The starting design is a 64-residue minibinder directed at a bacterial four-helix bundle protein. How it sits on that target is uncertain, since the prediction does not settle on a placement.

Target sequence: MDHKELKVWKNAIDSVTEIYKISSAFPKTEIYGLTEQLRRAAVSVPSNIAEGAARGSDKEFIHFLYISLGSLAEAETQIIIAKRLGYLGDNKEILNSLQTIRKMLTGLIKYLKNK

Starting design: MKFTLEQLEEMLEDLEEDSDDDNFEGVKWIAVAADEEGRDFVVLSANTKEELRAIIRALIEAAR

Backbone model:
């Protein structure tokens, strides 16, 4: 399956660009700390969707979708940490986007399990 | 923006399976339904679980 045809992948890509934008305002002391960790987690979300979509079975696709869910949860946690440290202003839009992606990932997994 | 009755019923079922405390403060409640091929999603959102439930139920009534 071509991952570029998946809405969840497209939304995940958009979330990465937004995370890079909001994390560019983090303190420079975080360049190799929270900033790096958050960006790595964010990139992993669409990367694992794409890897799973390229695999030859629904079972393998589901496996990589669960890995993407894990990376999504990590990114969400790190955004919440950044908010509590005072690095972010209004971050409701990015958290809403991540929640949408989570629901899409779980919906796709449910579809693949039941088809 | 069309929703089938089956999609709306799926959204409601998934919403009721969610914990009342799943969402971080200020994050919207979101319901999705996949299309038949799992490529696209139909998305609804609201500020509270109760509001989202009411929206989905109203759409179900309208689809009958």
């Amino acid at each position: 399956m071509d991952h570029k045809e998946l809405k969840v992948w497209k939304n995940a890509i958009d979330s990465v660009t937004e995370i890079y934008k909001i994390s560019s305002a983090f303190p420079k002391t975080e360049i190799y700390g929270l900033t790096e960790q958050l960006r790595r987690a964010a990139v992993s979300v669409p990367s694992n969707i794409a890897e799973g979509a390229a695999r030859g079975s629904d079972k393998e696709f589901i496996h990589f979708l669960y890995i993407s869910l894990g990376s999504l949860a990590e990114a969400e946690t790190q955004i919440i940490i950044a908010k509590r440290l005072g690095y972010l202003g209004d971050n409701k839009e990015i958290l809403n986007s991540l929640q949408t992606i989570r629901k899409m990932l779980t919906g796709l997994i449910k579809y693949l399990k039941n088809k | 923006m069309k929703f089938t009755l089956e999609q709306l019923e799926e959204m409601l079922e998934d919403l009721e399976e969610d914990s009342d405390d799943d969402n971080f403060e200020g994050v919207k409640w979101i319901a999705v339904a996949a299309d038949e091929e799992g490529r696209d999603f139909v998305v609804l959102s609201a500020n509270t679980k109760e509001e989202l439930r009411a929206i989905i139920r109203a759409l179900i009534e309208a689809a009958r």

All structures and outcomes here are computed, and none has been measured in an experiment. Each round mutates the binder and compares it with the parent sequence, the best design up to that point.

## Round 1

What happens with Gly26Gln in a loop and Phe41Trp in the second strand?

Result: Predicted binding is essentially unchanged. Both side chains grow, but the binder is no more clearly placed than before, and neither mutation is kept.

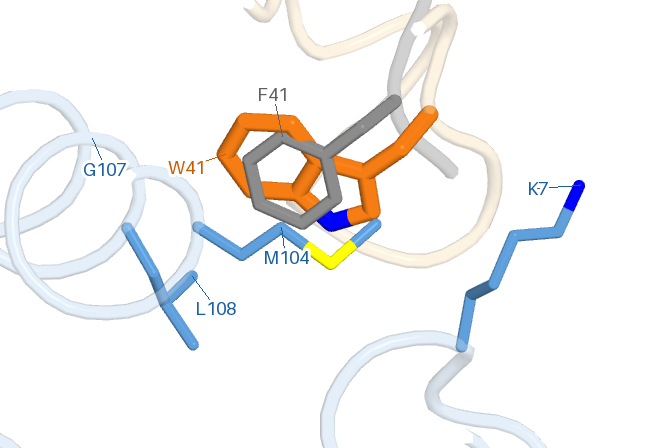
Phe41Trp near target Lys7, Met104, Gly107 and Leu108, with the old side chain gray, the new one orange and target residues blue. In every panel, a dashed line is a polar contact in that particular model; the text goes by what most predictions agree on, which may be fewer bonds.

## Round 2

How does the loop mutation Val27Thr fare alone?

Result: The variant is expected to be a weaker binder. Threonine swaps a methyl group for a hydroxyl, but with neither design reliably docked, no contact explains the loss.

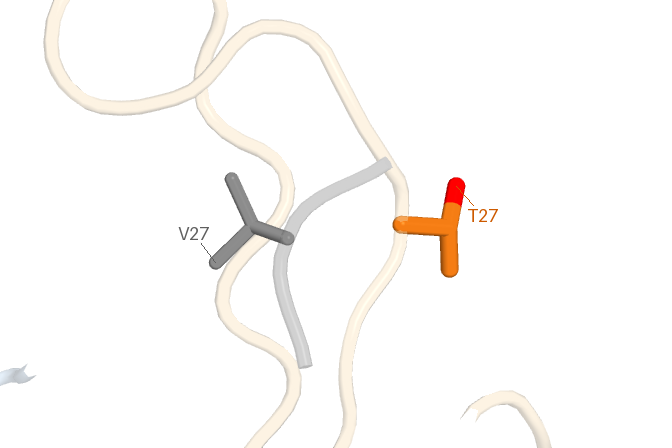
Val27Thr, with the old binder overlaid on the new pose and no target residue near enough to draw.

## Round 3

What do Ile30Tyr in the first strand and Gly38Trp in a loop do together?

Result: They are predicted to weaken binding. The added aromatic rings bring no definite pose, so their effects cannot be traced to contacts.

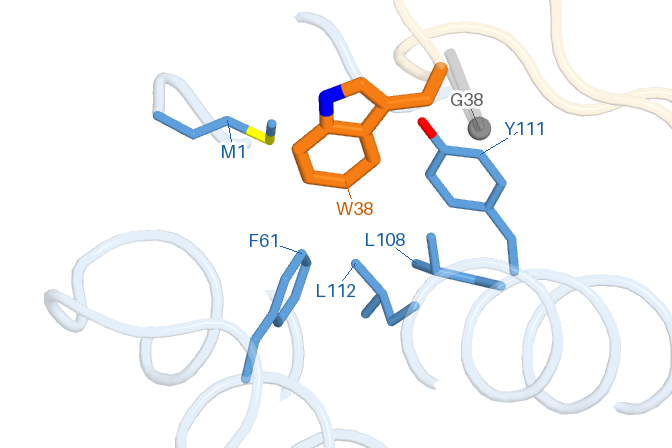
Gly38Trp near target Met1, Phe61, Leu108, Tyr111 and Leu112.

## Round 4

What if Val27Thr is paired with Ile30Glu?

Result: This design is predicted to bind more weakly. Two hydrophobic side chains become polar, one of them charged, and the placement stays unresolved.

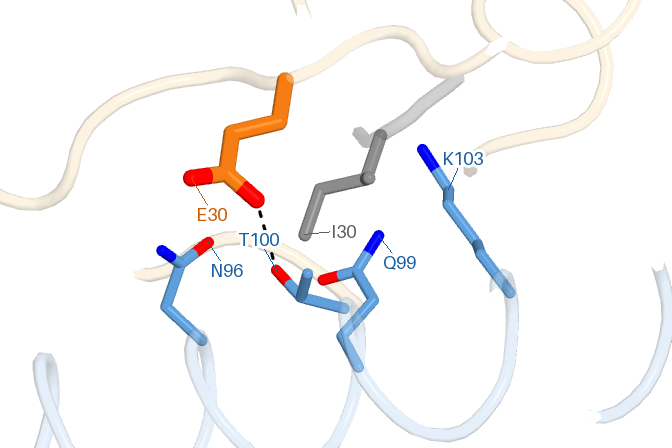
Ile30Glu near target Asn96, Gln99, Thr100 and Lys103.

## Round 5

How does Ile30Tyr behave alongside the loop mutation Asp40Trp?

Result: The pair is predicted to diminish binding, again with no dependable contacts to interpret. The starting design remains the parent sequence.

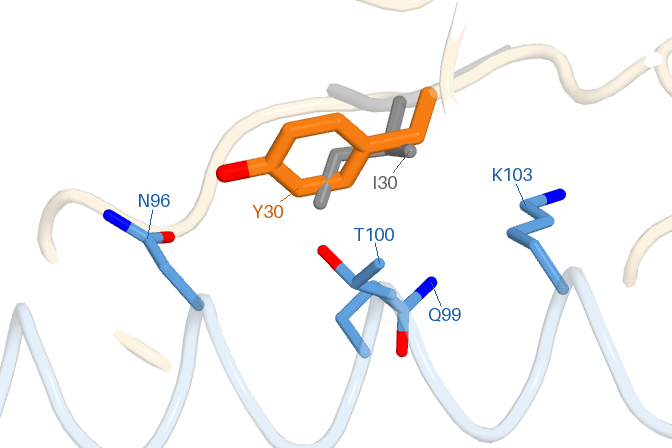
Ile30Tyr near target Asn96, Gln99, Thr100 and Lys103.

## Round 6

What follows from Glu37Asn in a loop and Val43Glu in the second strand?

Result: The variant is expected to be a stronger binder, and it becomes the parent sequence. A definite pose emerges, with Asn37 making a backbone hydrogen bond to target Tyr111 and Glu43 grazing target Thr100 and Met104. Moving a negative charge may suit this lysine-rich surface, but neither mutation can be credited alone.

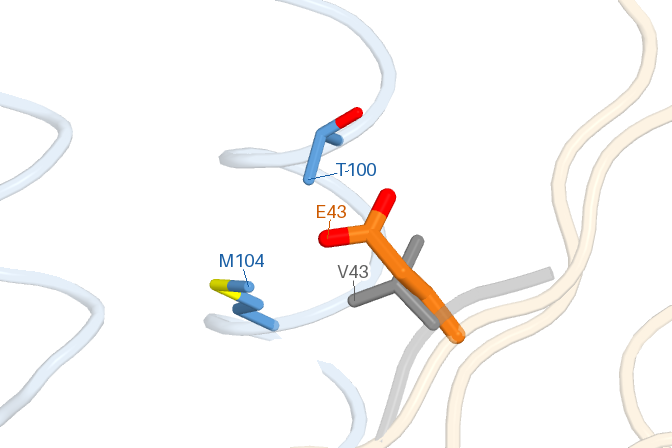
Val43Glu beside target Thr100 and Met104.

## Round 7

What does Val27Thr do in this parent, together with Ala34Pro in the first strand?

Result: The design is predicted to bind far more tightly, and both mutations carry forward. Thr27 keeps valine's packing against target Leu95 and Asn96 and adds a hydrogen bond to Gln99, while binder Asn23 loses its bond to that residue. Pro34 brushes target Gly107, as alanine did, and now Tyr111 too.

Elsewhere, binder Glu25 gains a salt bridge with target Lys83 and rests against Leu95, and binder Val32 meets target Met104. Val27Thr alone was unfavorable in round 2, so the gain presumably depends on the new parent, on proline stiffening the backbone, or on both.

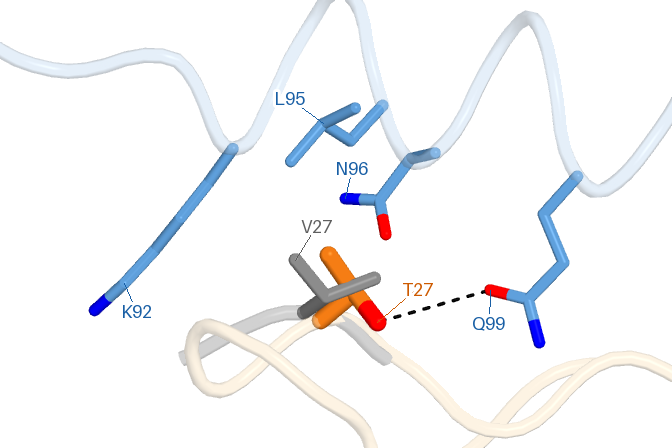
Val27Thr among target Lys92, Leu95, Asn96 and Gln99.

## Round 8

How do the neighboring loop mutations Arg39Tyr and Asp40Glu fare?

Result: They are predicted to weaken binding greatly. Arg39 formed a salt bridge with target Glu5, lay against Leu6 and shared a backbone hydrogen bond with Lys7. Tyr39 instead contacts target Met1, Leu6, Leu108 and Tyr111 and hydrogen-bonds to Lys115.

Glu40 trades aspartate's salt bridge with target Lys7 for packing and a hydrogen bond to its backbone. Binder Val32 and Glu36 also lose contacts. The new packing apparently cannot replace the lost charge pairs and backbone bonds.

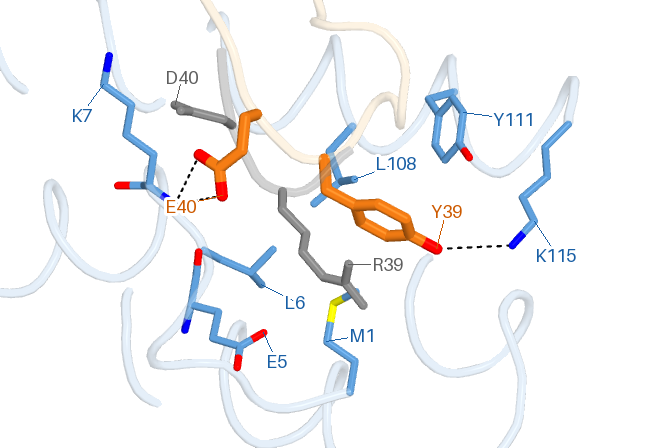
Arg39Tyr and Asp40Glu with target Met1, Glu5, Leu6, Lys7, Leu108, Tyr111 and Lys115.

## Round 9

What happens when the second strand receives Phe41Leu and Glu43Val?

Result: A much weaker binder is expected. Phe41 covered target Met104, Gly107 and Leu108, whereas Leu41 exchanges Gly107 for Tyr111, keeping the backbone hydrogen bond to Lys7. Val43 presses on target Met104, which glutamate only grazed.

The pose shifts: binder Glu10 and Val32 gain bonds to target Tyr111, while binder Glu25 leaves target Lys83 and Leu95. A flat ring may fit over the glycine better than leucine does, though losing the charge at 43 could also matter.

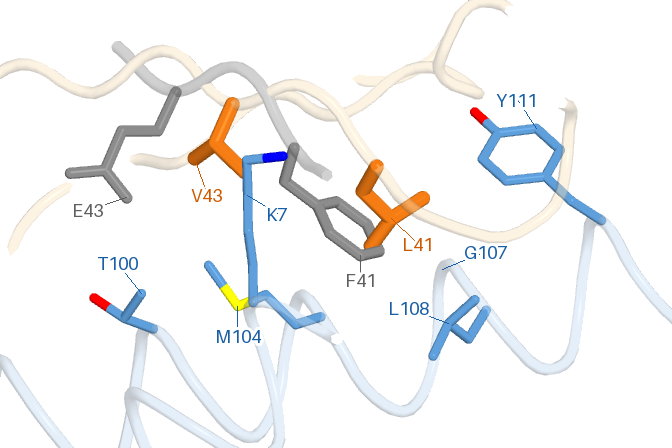
Phe41Leu and Glu43Val with target Lys7, Thr100, Met104, Gly107, Leu108 and Tyr111.

## Round 10

What is the effect of Thr27Trp with Phe41Tyr?

Result: This variant is predicted to bind far more weakly. The binder no longer docks reliably, leaving no trustworthy counterpart to Thr27's contacts with target Leu95, Asn96 and Gln99, or to Phe41's hydrophobic patch. Tryptophan may be too large, or tyrosine's hydroxyl may be awkward to bury.

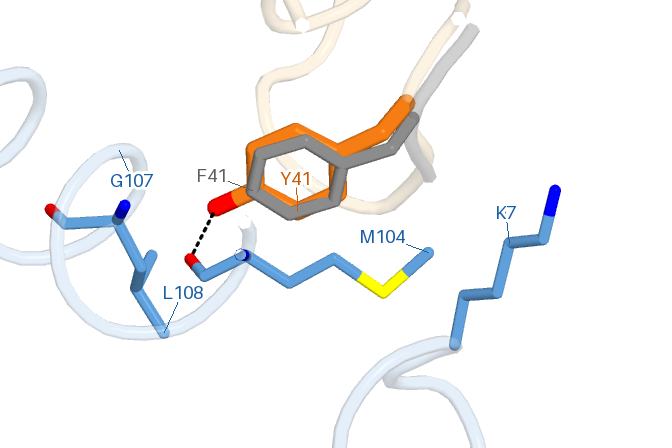
Phe41Tyr near target Lys7, Met104, Gly107 and Leu108.

## Round 11

What does Val32Ala do in the first strand?

Result: It is predicted to boost binding, and it joins the parent sequence. Valine touched target Lys103 and Met104, while alanine touches only Lys103. Binder Glu43 now forms a salt bridge with target Lys7, suggesting that the smaller side chain lets the strands settle into a better position.

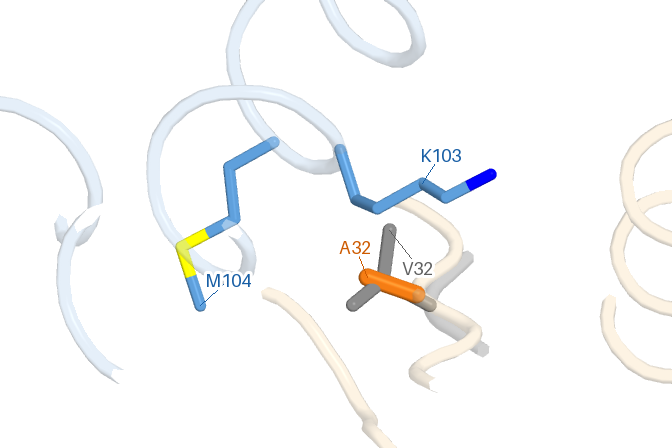
Val32Ala beside target Lys103 and Met104.

## Round 12

How does the binder respond to Asp18Trp in a loop and Glu43Ser in the second strand?

Result: It is expected to be a far weaker binder. Asp18 paired with target Lys103 and Glu43 with target Lys7. With both charges gone, the pose becomes uncertain. These salt bridges probably help orient the binder, although tryptophan's bulk may contribute to the loss.

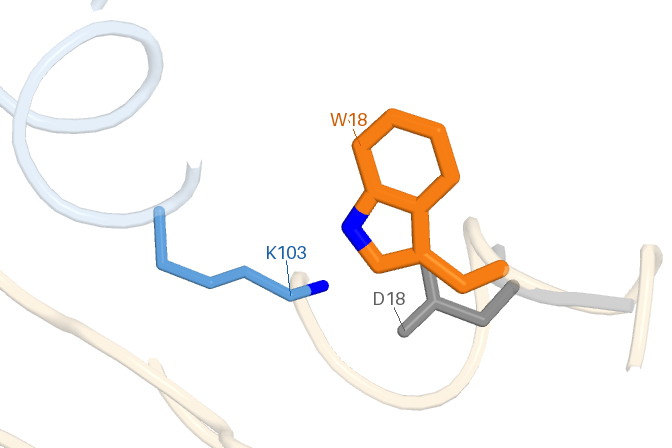
Asp18Trp near target Lys103, with the variant overlaid on the earlier design's pose.

## Round 13

What comes of the loop mutations Glu25Ile and Asp35Asn?

Result: Together they are predicted to diminish binding. Ile25 lies against target Ile80, giving up glutamate's salt bridge with Lys83 and its contact with Leu95. Asn35 loses aspartate's faint touch on target Tyr111. Each mutation removes a negative charge, which may be costly against so many target lysines.

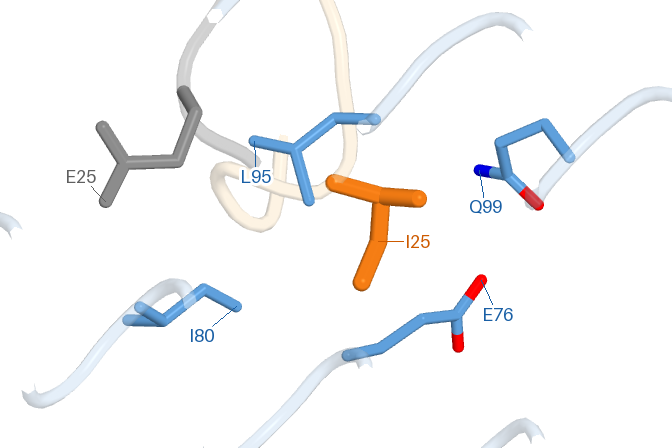
Glu25Ile with target Glu76, Ile80, Leu95 and Gln99.

## Round 14

How does Ile30Trp fare in the first strand?

Result: It is predicted to weaken binding sharply. Isoleucine nestled against target Asn96, Gln99 and Thr100. Tryptophan loses Gln99, although binder Asp14 gains packing against target Lys103. The site seems to suit a compact hydrophobic side chain, consistent with the paired tyrosine and glutamate mutations of rounds 3 to 5.

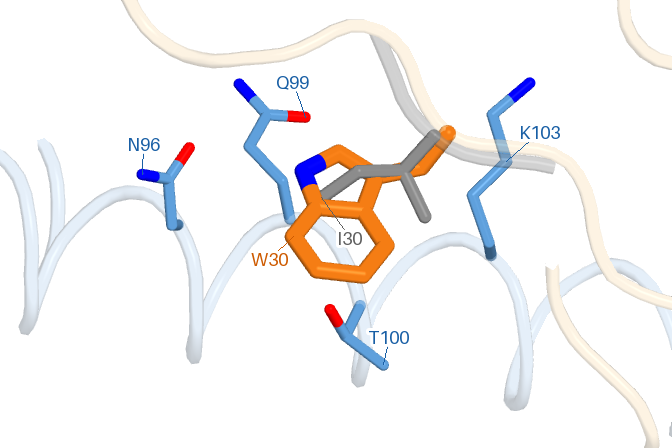
Ile30Trp against target Asn96, Gln99, Thr100 and Lys103.

## Round 15

What does the loop mutation Phe24Ile change?

Result: Predicted binding stays about level, so the parent sequence stands. Ile24 keeps phenylalanine's contact with target Ile80 and adds Glu76 and Leu95. However, binder Glu25 parts from target Lys83 and Leu95, and binder Thr27 from target Asn96. The gains and losses appear to cancel.

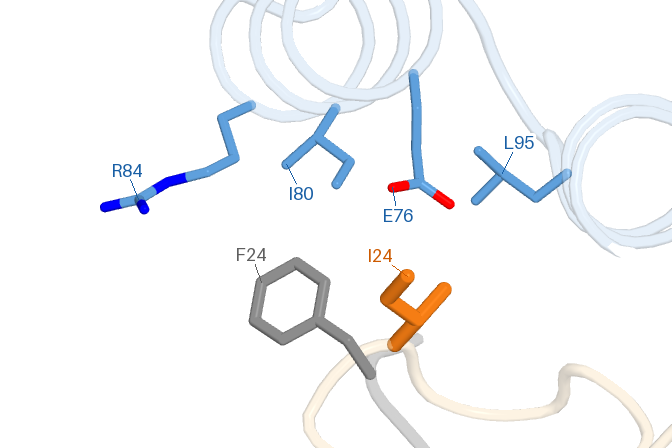
Phe24Ile with target Glu76, Ile80, Arg84 and Leu95.

## Round 16

What happens with Arg39Lys in a loop and Glu43Arg in the second strand?

Result: The design is predicted to bind more weakly. Lys39 preserves arginine's salt bridge with target Glu5 and backbone bond with Lys7, and adds packing against Glu5 and Leu6. Arg43 rests on target Thr100 but cannot pair with Lys7, and binder Phe41 loses its backbone bond to that lysine. The charge reversal is the likelier cause, though it is not tested alone.

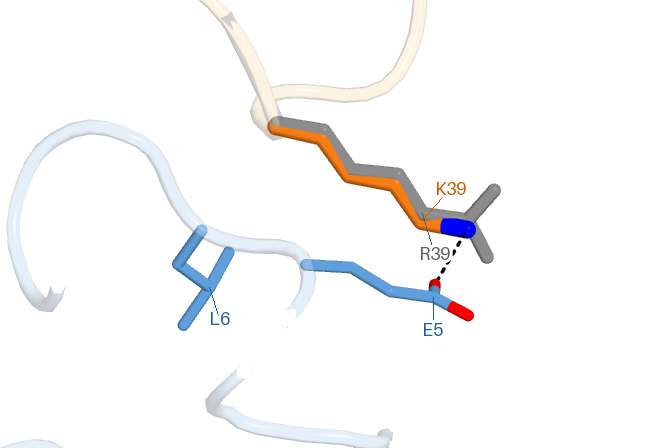
Arg39Lys beside target Glu5 and Leu6.

## Round 17

How does Phe24Ile fare when combined with Asp40Glu?

Result: The variant is expected to bind about as well as the parent sequence and is not kept. Ile24 reaches target Leu95 as well as Ile80, while the longer Glu40 only skims target Glu5 and Lys7, without aspartate's salt bridge. Binder Glu25, Thr27 and Phe41 also shed contacts. This tolerance hints that Arg39Tyr was the costlier mutation in round 8, although the parent differed.

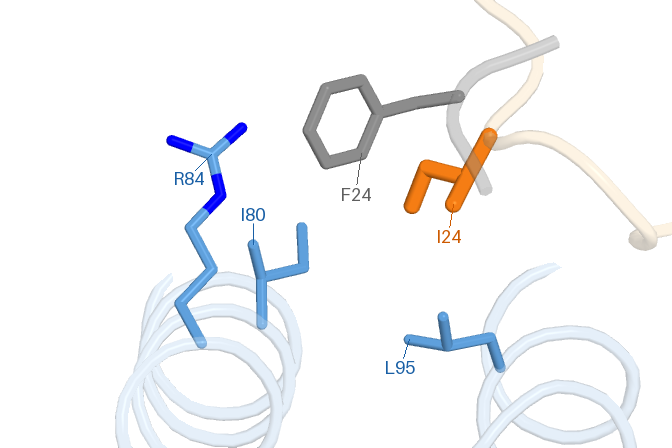
Phe24Ile with target Ile80, Arg84 and Leu95.

## Round 18

What does Phe3Tyr do in a loop near the binder's N-terminus?

Result: It makes no appreciable difference to predicted binding and is not adopted. Neither ring is in steady contact with the target. Binder Thr27 slips off target Asn96, apparently at little cost.

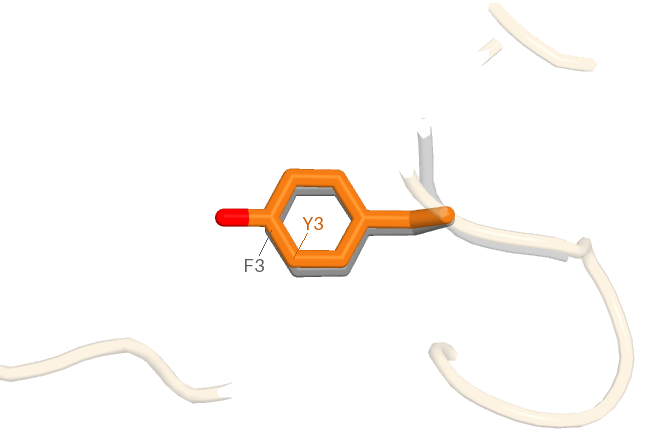
Phe3Tyr, with no target residue near enough to draw.

## Round 19

What is the effect of Ala32Leu in the first strand?

Result: A much weaker binder is expected. Leucine keeps alanine's contact with target Lys103 and reaches Met104, as valine did. Binder Glu13 gains a salt bridge with target Lys110, and binder Asp14 and Phe24 gain packing. But binder Glu25 loses target Lys83 and Leu95, and binder Thr27 also leaves Leu95. Together with round 11, this suggests that bulk here disturbs how the binder sits.

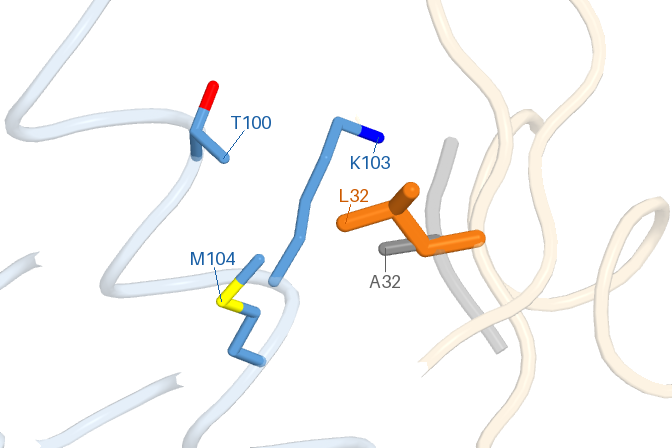
Ala32Leu against target Thr100, Lys103 and Met104.

## What the target wants

The best design comes from round 11 and carries Val27Thr, Val32Ala, Ala34Pro, Glu37Asn and Val43Glu. It has a confidently modelled interface and is predicted to bind far more tightly than the starting design.

Final design: MKFTLEQLEEMLEDLEEDSDDDNFEGTKWIAAAPDENGRDFVELSANTKEELRAIIRALIEAAR

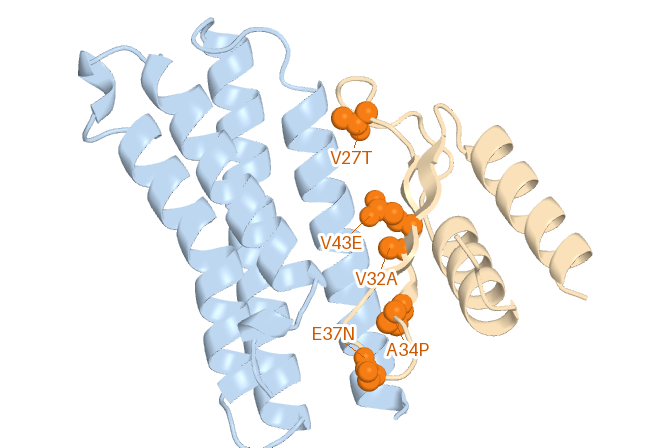
The whole final complex, with the target pale blue, the binder pale orange and side chains that differ from the start as orange spheres.

The predictions favor a closely fitted center along the target helix running from Leu95 to Tyr111. On the binder, that means phenylalanine at 41 over target Met104, Gly107 and Leu108, isoleucine at 30 against target Asn96, Gln99 and Thr100, and a small alanine at 32 beside target Lys103. Binder Thr27 and Pro34 are favored as a pair, and position 24 accepts either phenylalanine or isoleucine against target Ile80.

Around this center, they favor complementary charges. Binder Asp14 and Asp18 meet target Lys103, with Asp14 also reaching Lys110. Binder Glu25 meets target Lys83, and binder Asp40 and Glu43 meet target Lys7, though position 40 appears to tolerate glutamate. Binder position 39 seems to want a positive side chain for target Glu5. Backbone hydrogen bonds tie binder residues 39 and 41 to target Lys7, residue 28 to target Asn96, and residues 36 and 37 to target Tyr111.

The predictions disfavor extra bulk at binder positions 30 and 32. With less certainty, because the mutations came in pairs, they also disfavor tryptophan at 27, replacing Phe41, and removing or reversing the charges at 18, 25, 39 and 43. On this target, added contact at one position is often offset by a poorer fit elsewhere.